An arginine near the start of a helix marks this site, offering both a positive charge and a long, greasy stem. It belongs to a bacterial phage integrase N-terminal SAM-like domain-containing protein, and the binder facing it is a nanobody of 122 residues. Every structure and binding effect here is a computed prediction, and none is a laboratory measurement.

Target sequence: MTSLRQQMTDEMQLRGLASRTQQSYLNAVRQLAEYYHKPPDQISEEELRAYFLHLMKEKQLSPSSCRVAHYAIRFLYVHTLGQRWPDGLVVRPQMSIYTL

Starting nanobody: QVQLQESGGGLVQAGGSLRLSCAASGSISSITRMGWYRQAPGKEREFVATIDSNGGINYADSVKGRFTISRDNAKNTVYLQMNSLKPEDTAVYYCAVLVLVGGSPWDLALYWGQGTQVTVSS

Predicted structure:
């Protein structure tokens, strides 16, 4: 038996993530679970979309903080649980791209 | 402690079907998700299918339309109906169960079965 938190930590260590990044990722997943009062693996695509909008619009987190939350939650789903990340769930606080 | 017992593996011809079962027993307070993963020789363990306690279902793209996951909540048992089997489905199939073990929704324990061999011959 291994806690989901520990399994996520093991995956992050195997991929060489820095200790501070590991702490930030675990904290981001914890905050998601607390926001919905749900285990993070039971949060729907629709709820995830609403959560990312909440972080941007209501909490007004910086683009970098929103990216950390996005990557942390994606890491849980894709690398820890082995699930595919929904194609329509994109967080892009990106600068504009111009075309010549 | 939670114990998982898989059954239903075996040898089958391509195009055939198998049904896997996984029964959870022991000190289970709240199962949030049950699922199946598989590992072929020389490859990493990969996701196959999950079902959560609300009936939400996810499949890997490689098995959609061929595999069906279901759950009997009263028995804490998950099933995987595997149809139209292909040689590339050959793997050890592992049952996985996620259990809420604390007061925080992040206090989750992950349990793995011992695995059951599925071999699909051409």
């Amino acid at each position: 038996m291994t806690s989901l938190r520990q399994q996520m930590t093991d995956e992050m260590q195997l991929r060489g993530l820095a200790s501070r990044t590991q702490q930030s990722y675990l904290n981001a997943v914890r905050q998601l679970a607390e926001y919905y009062h749900k285990p993070p693996d039971q949060i729907s695509e629709e709820e995830l979309r609403a959560y990312f909008l909440h972080l941007m619009k209501e909490k007004q987190l910086s683009p970098s903080s929103c990216r950390v939350a996005h990557y942390a939650i994606r890491f849980l789903y894709v690398h820890t649980l082995g699930q595919r990340w929904p194609d329509g769930l994109v967080v892009r606080p990106q600068m504009s791209i111009y075309t010549l | 402690q939670v114990q998982l017992q898989e059954s239903g593996g075996g040898l089958v011809q391509a195009g055939g079907s198998l049904r896997l079962s996984c029964a959870a027993s022991g000190s289970i307070s709240s199962i949030t998700r049950m699922g199946w993963y598989r590992q072929a020789p020389g490859k990493e363990r990969e996701f196959v299918a999950t079902i959560d306690s609300n009936g939400g279902i996810n499949y890997a793209d490689s098995v959609k339309g061929r595999f069906t996951i279901s759950r009997d909540n009263a028995k804490n048992t998950v099933y995987l109906q595997m149809n139209s089997l292909k040689p590339e489905d050959t793997a050890v199939y592992y049952c996985a169960v996620l259990v809420l073990v604390g007061g925080s929704p992040w206090d989750l324990a992950l349990y793995w079965g011992q695995g059951t061999q599925v071999t699909v011959s051409s």

Numbering is sequential along each chain, with no antibody scheme. Initially, the nanobody's CDR3 lies across the target's N-terminal residues and nearby helices, CDR1 and CDR2 meet the loop around target Gln42, and the framework reaches target Leu81 to Arg84. Each variant is compared with the baseline, the best design so far, and only an edit that improves on it is carried forward.

## D107L in CDR3

In the D107L variant, the predicted interaction with the target is greatly weakened. Binder Asp107 forms a salt bridge with target Arg5, which leucine cannot do, and the variant has no reliable placement on the target. The charge pair probably helps anchor the loop.

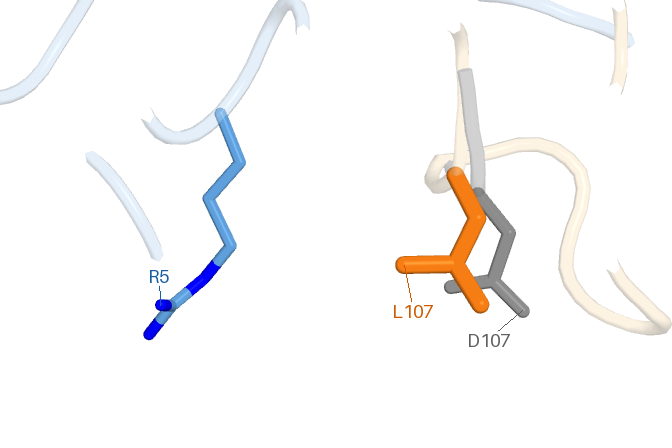
D107L beside target Arg5, with the old side chain gray, the new one orange and target residues blue. In every panel, a dashed line is a polar contact in that particular model; a bond that most other predictions lack is treated as absent in the text.

## L108T in CDR3

Honestly, the L108T mutant looks like a big step backward in the prediction. Binder Leu108 lies against target Leu4, Pro39 and Pro40 and shares a main-chain hydrogen bond with Leu4. With threonine, no convincing complex emerges. A shorter, polar side chain presumably leaves this hydrophobic patch poorly covered.

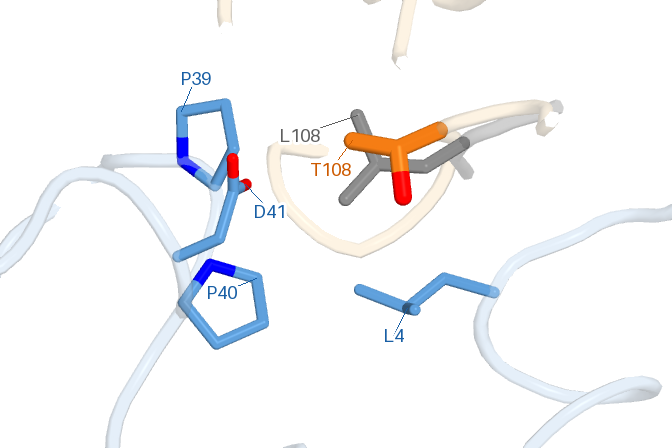
L108T with target Leu4, Pro39, Pro40 and Asp41.

## T32L in CDR1

Variant T32L is predicted to be strongly affinity-lowering. Binder Thr32 rests against target Gln42 and hydrogen-bonds to it through its own backbone. Leucine could keep that bond in principle, yet the binding arrangement becomes uncertain. Its bulk may fit badly against this polar loop.

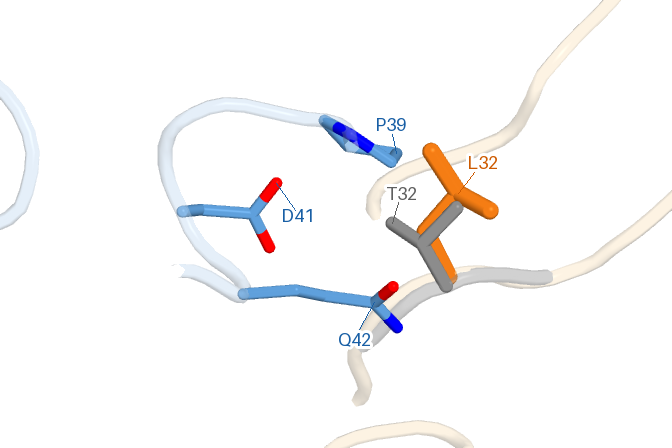
T32L, laid onto the earlier design's pose, with target Pro39, Asp41 and Gln42.

## L110M in CDR3

With L110M, the modelled interaction is essentially preserved, and the baseline keeps leucine. Binder Leu110 holds target Thr2 through a backbone-to-backbone hydrogen bond. Methionine retains it and also reaches target Gln7, with no evident benefit. One flexible hydrophobic residue seems able to stand in for another here.

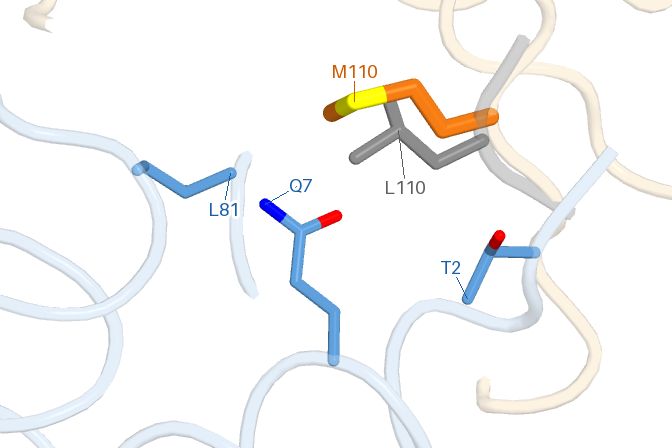
L110M with target Thr2, Gln7 and Leu81.

## Y111L in CDR3

The Y111L mutant looks like a step backward in predicted binding. Binder Tyr111 leans on target Met1, and with leucine the model cannot settle on a placement. Methionine sits well against aromatic faces, so the ring may offer a surface that leucine cannot match.

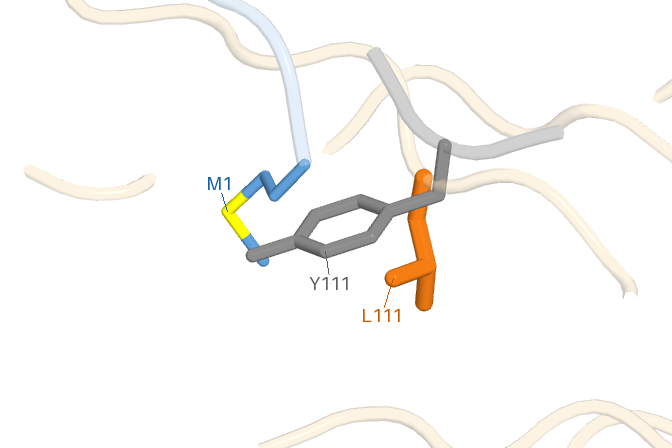
Y111L next to target Met1.

## L110Q in CDR3

Variant L110Q comes out as strongly affinity-lowering in the calculation. Binder Leu110's link to target Thr2 needs only main-chain atoms, yet glutamine leaves no dependable complex, so the contacts alone do not explain this. Since the similarly sized methionine is tolerated, hydrophobic character may help hold this stretch in position.

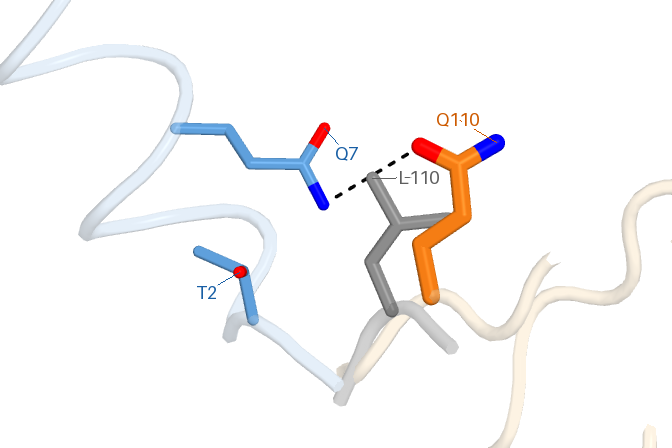
L110Q with target Thr2 and Gln7.

## S53A in CDR2

In the S53A variant, the predicted interaction is about the same, so serine stays. Binder Ser53 hydrogen-bonds to target Gln42, whereas alanine only grazes it. The bond apparently contributes little, perhaps because water can satisfy these polar groups equally well.

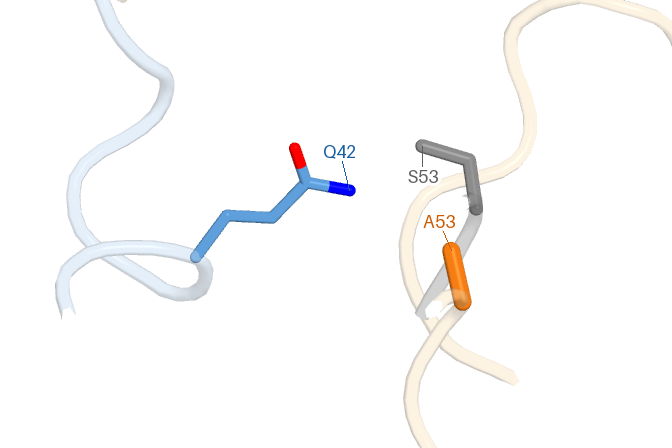
S53A beside target Gln42.

## D52T in CDR2

The D52T mutant looks like an improvement in the prediction and becomes the baseline. Binder Asp52 hardly reaches target Gln42, and threonine only brushes Asp41 and Gln42. The gains appear elsewhere: binder Arg33 hydrogen-bonds to target Gln83, and binder Trp106 meets target Met8. Removing a negative charge near target Asp41 may let the interface settle better.

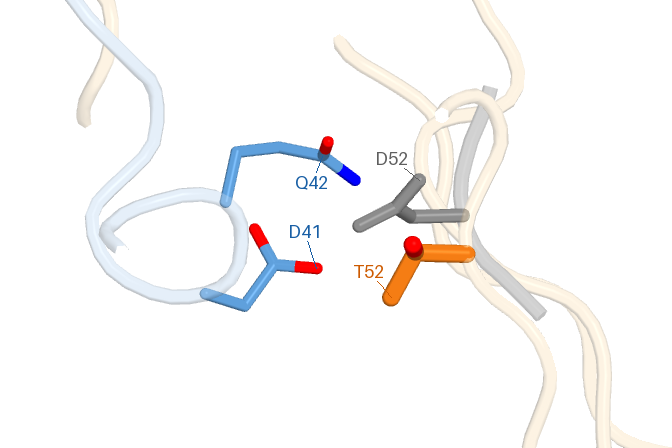
D52T with target Asp41 and Gln42.

## P105Y in CDR3

Variant P105Y is computed to be affinity-enhancing and joins D52T in the baseline. Binder Pro105 sits against target Ala33, His37, Lys38 and Pro39. Tyrosine covers His37, Lys38 and Pro39 and adds a hydrogen bond to the His37 backbone, while binder Asn58 comes into contact with target Gln83. A ring tipped with a hydroxyl seems well suited to a helix end, where main-chain groups are available for bonding.

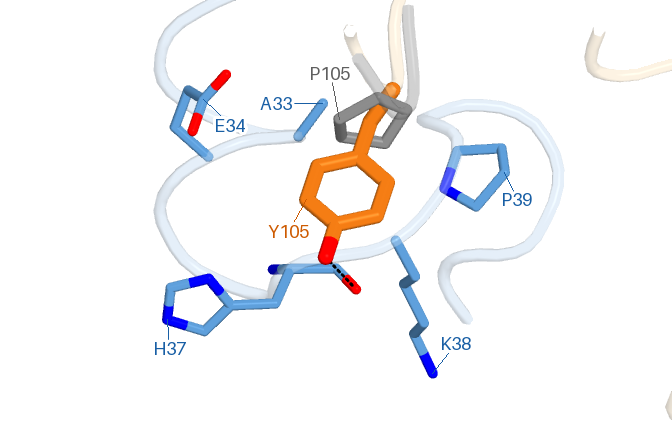
P105Y with target Ala33, Glu34, His37, Lys38 and Pro39.

## S104P in CDR3

With S104P, the modelled interaction is much weaker. Neither serine nor proline at binder position 104 makes a lasting contact with the target, so the contacts offer no explanation. Proline restricts the backbone and removes its amide hydrogen, which could distort the loop leading into Tyr105 and Trp106.

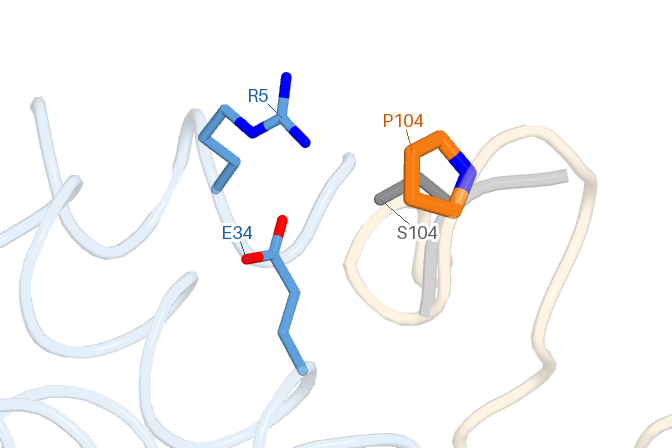
S104P with target Arg5 and Glu34.

## Y105I in CDR3

Honestly, Y105I looks like a large loss in predicted binding. Binder Tyr105 lies along target His37 to Pro39 and bonds to the His37 backbone, but the isoleucine variant finds no trustworthy position. Isoleucine has neither tyrosine's hydroxyl nor proline's backbone constraint, and hydrophobicity alone appears insufficient.

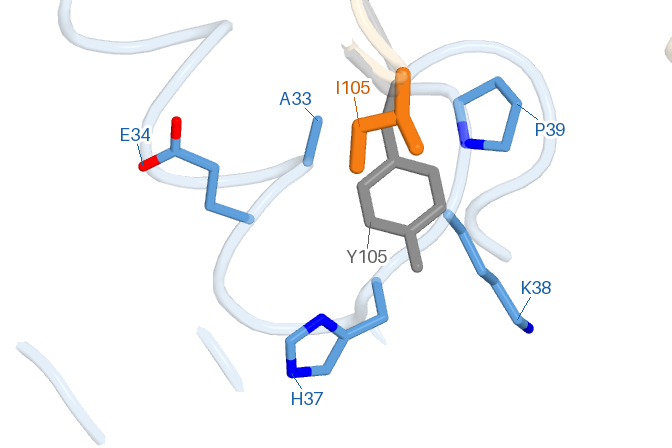
Y105I with target Ala33, Glu34, His37, Lys38 and Pro39.

## W106Y in CDR3

Variant W106Y is predicted to lower affinity sharply. Binder Trp106 nestles among target Leu4, Arg5, Met8, Val29, Arg30, Pro40 and Leu76, and its backbone hydrogen-bonds to Arg5. Tyrosine keeps only the contact with Arg30, and the salt bridge from binder Asp107 to target Arg5 disappears too. The broad indole probably fills this largely hydrophobic pocket and steadies its neighbor in a way the smaller ring cannot.

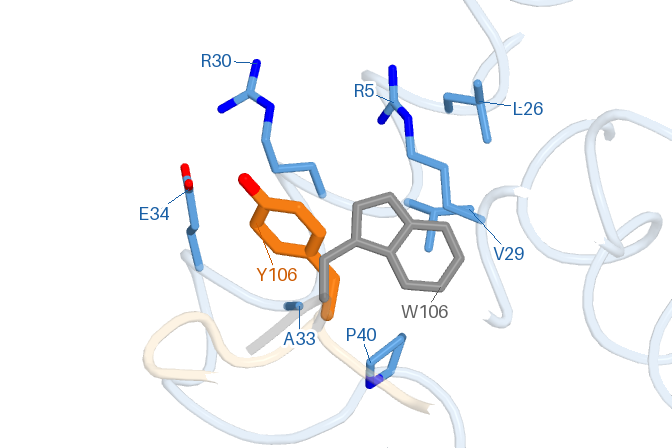
W106Y with target Arg5, Leu26, Val29, Arg30, Ala33, Glu34 and Pro40.

## Y105F in CDR3

In the Y105F variant, the computed interaction is greatly weakened. Phenylalanine keeps the ring of binder Tyr105 but lacks the hydroxyl that bonds to the backbone of target His37, and no well-defined complex results. This points to the hydroxyl as important to tyrosine's fit. Proline manages without one, perhaps by shaping the loop instead.

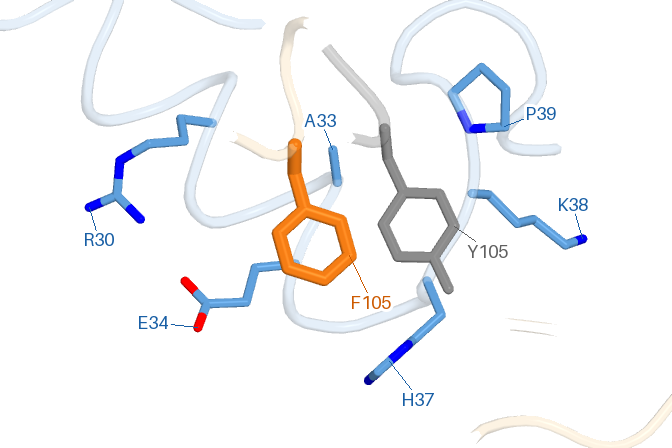
Y105F with target Arg30, Ala33, Glu34, His37, Lys38 and Pro39.

## G56L in CDR2

The G56L mutant looks like a step forward in the model and enters the baseline. Binder Gly56 has no stable contact, whereas leucine reaches target Gln42 and Ser44. Binder Asn54 now touches Gln42 as well, and binder Trp106 gains a hydrogen bond to the backbone of target Leu26. Leucine likely fills unused space at the rim, where even polar residues offer carbon atoms to lie against.

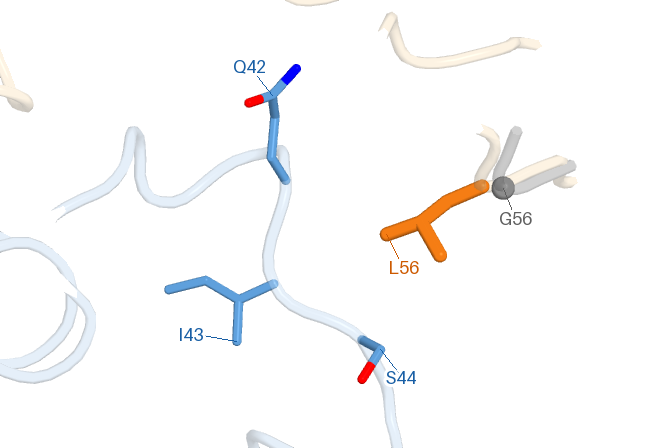
G56L with target Gln42, Ile43 and Ser44.

## L98F in CDR3

Variant L98F is strongly affinity-lowering by prediction. Binder Leu98 fits against target Leu4 and Asp41. Phenylalanine keeps Leu4 but trades Asp41 for Leu81, and binder Trp106 loses its bond to the target Leu26 backbone. The larger ring may nudge CDR3 out of its seat.

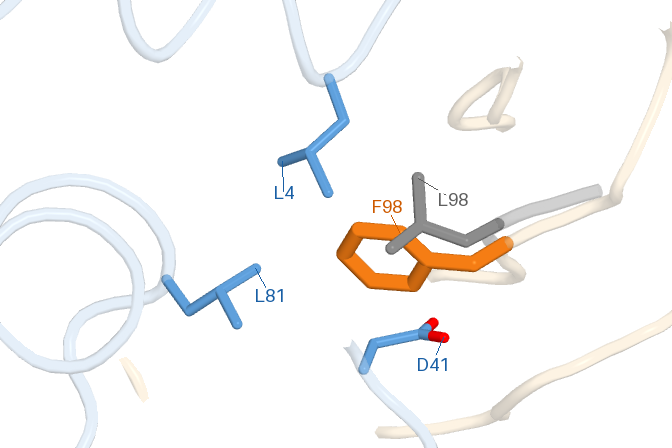
L98F with target Leu4, Asp41 and Leu81.

## Y105G in CDR3

With Y105G, the predicted interaction is far weaker. Binder Tyr105 covers target Ala33, His37, Lys38 and Pro39 and bonds to the His37 backbone, while the glycine variant cannot be placed with confidence. Glycine gives up the side chain and loosens the loop, so it plausibly offers neither tyrosine's grip nor proline's rigidity.

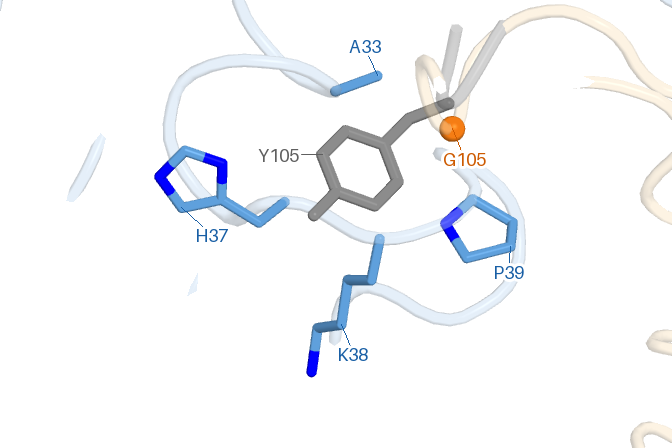
Y105G with target Ala33, His37, Lys38 and Pro39.

## N58Y in CDR2

The N58Y mutant looks like an improvement in predicted binding and is kept. Binder Asn58 touches target Gln83, and tyrosine has the same partner, so no new contact accounts for the gain. The ring may simply present a broader face to the glutamine.

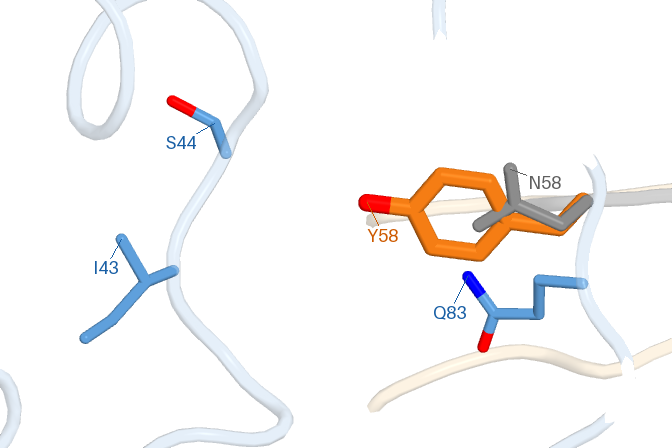
N58Y with target Ile43, Ser44 and Gln83.

## What this target wants

The best design carries D52T/G56L/N58Y/P105Y. Its predicted binding is far better than that of the starting nanobody, and its interface is modelled with confidence.

Final nanobody: QVQLQESGGGLVQAGGSLRLSCAASGSISSITRMGWYRQAPGKEREFVATITSNGLIYYADSVKGRFTISRDNAKNTVYLQMNSLKPEDTAVYYCAVLVLVGGSYWDLALYWGQGTQVTVSS

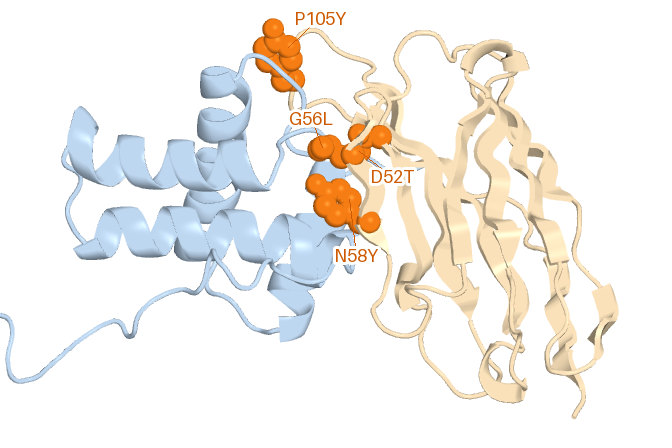
The final complex, with the target pale blue, the binder pale orange and side chains that differ from the start as orange spheres.

The predictions favor an interface carried by CDR3: tryptophan at binder position 106 in the pocket between helices, aspartate at 107 against target Arg5, and leucines at 98 and 108 around target Leu4. They prefer tyrosine at 105, bonded to the target His37 backbone, with proline a weaker alternative. Position 110 takes leucine or methionine, and 111 does better with tyrosine over target Met1.

Around target Asp41 to Ser44 and Gln83, the predictions favor keeping the small threonine at binder position 32, with a neutral threonine at 52, leucine at 56 and tyrosine at 58. Position 53 accepts serine or alanine. Binder Arg33 and Asp61 form salt bridges with target Asp41 and Arg84, and binder Tyr37 and Phe47 meet target Leu81 to Gln83, though no edit tests these.

The changes the models disfavor are extra bulk at binder positions 32 or 98, proline at 104, a smaller ring at 106, loss of the charge at 107, and polar replacements at 108 or 110. Isoleucine, phenylalanine and glycine are all predicted to be poor substitutes at 105.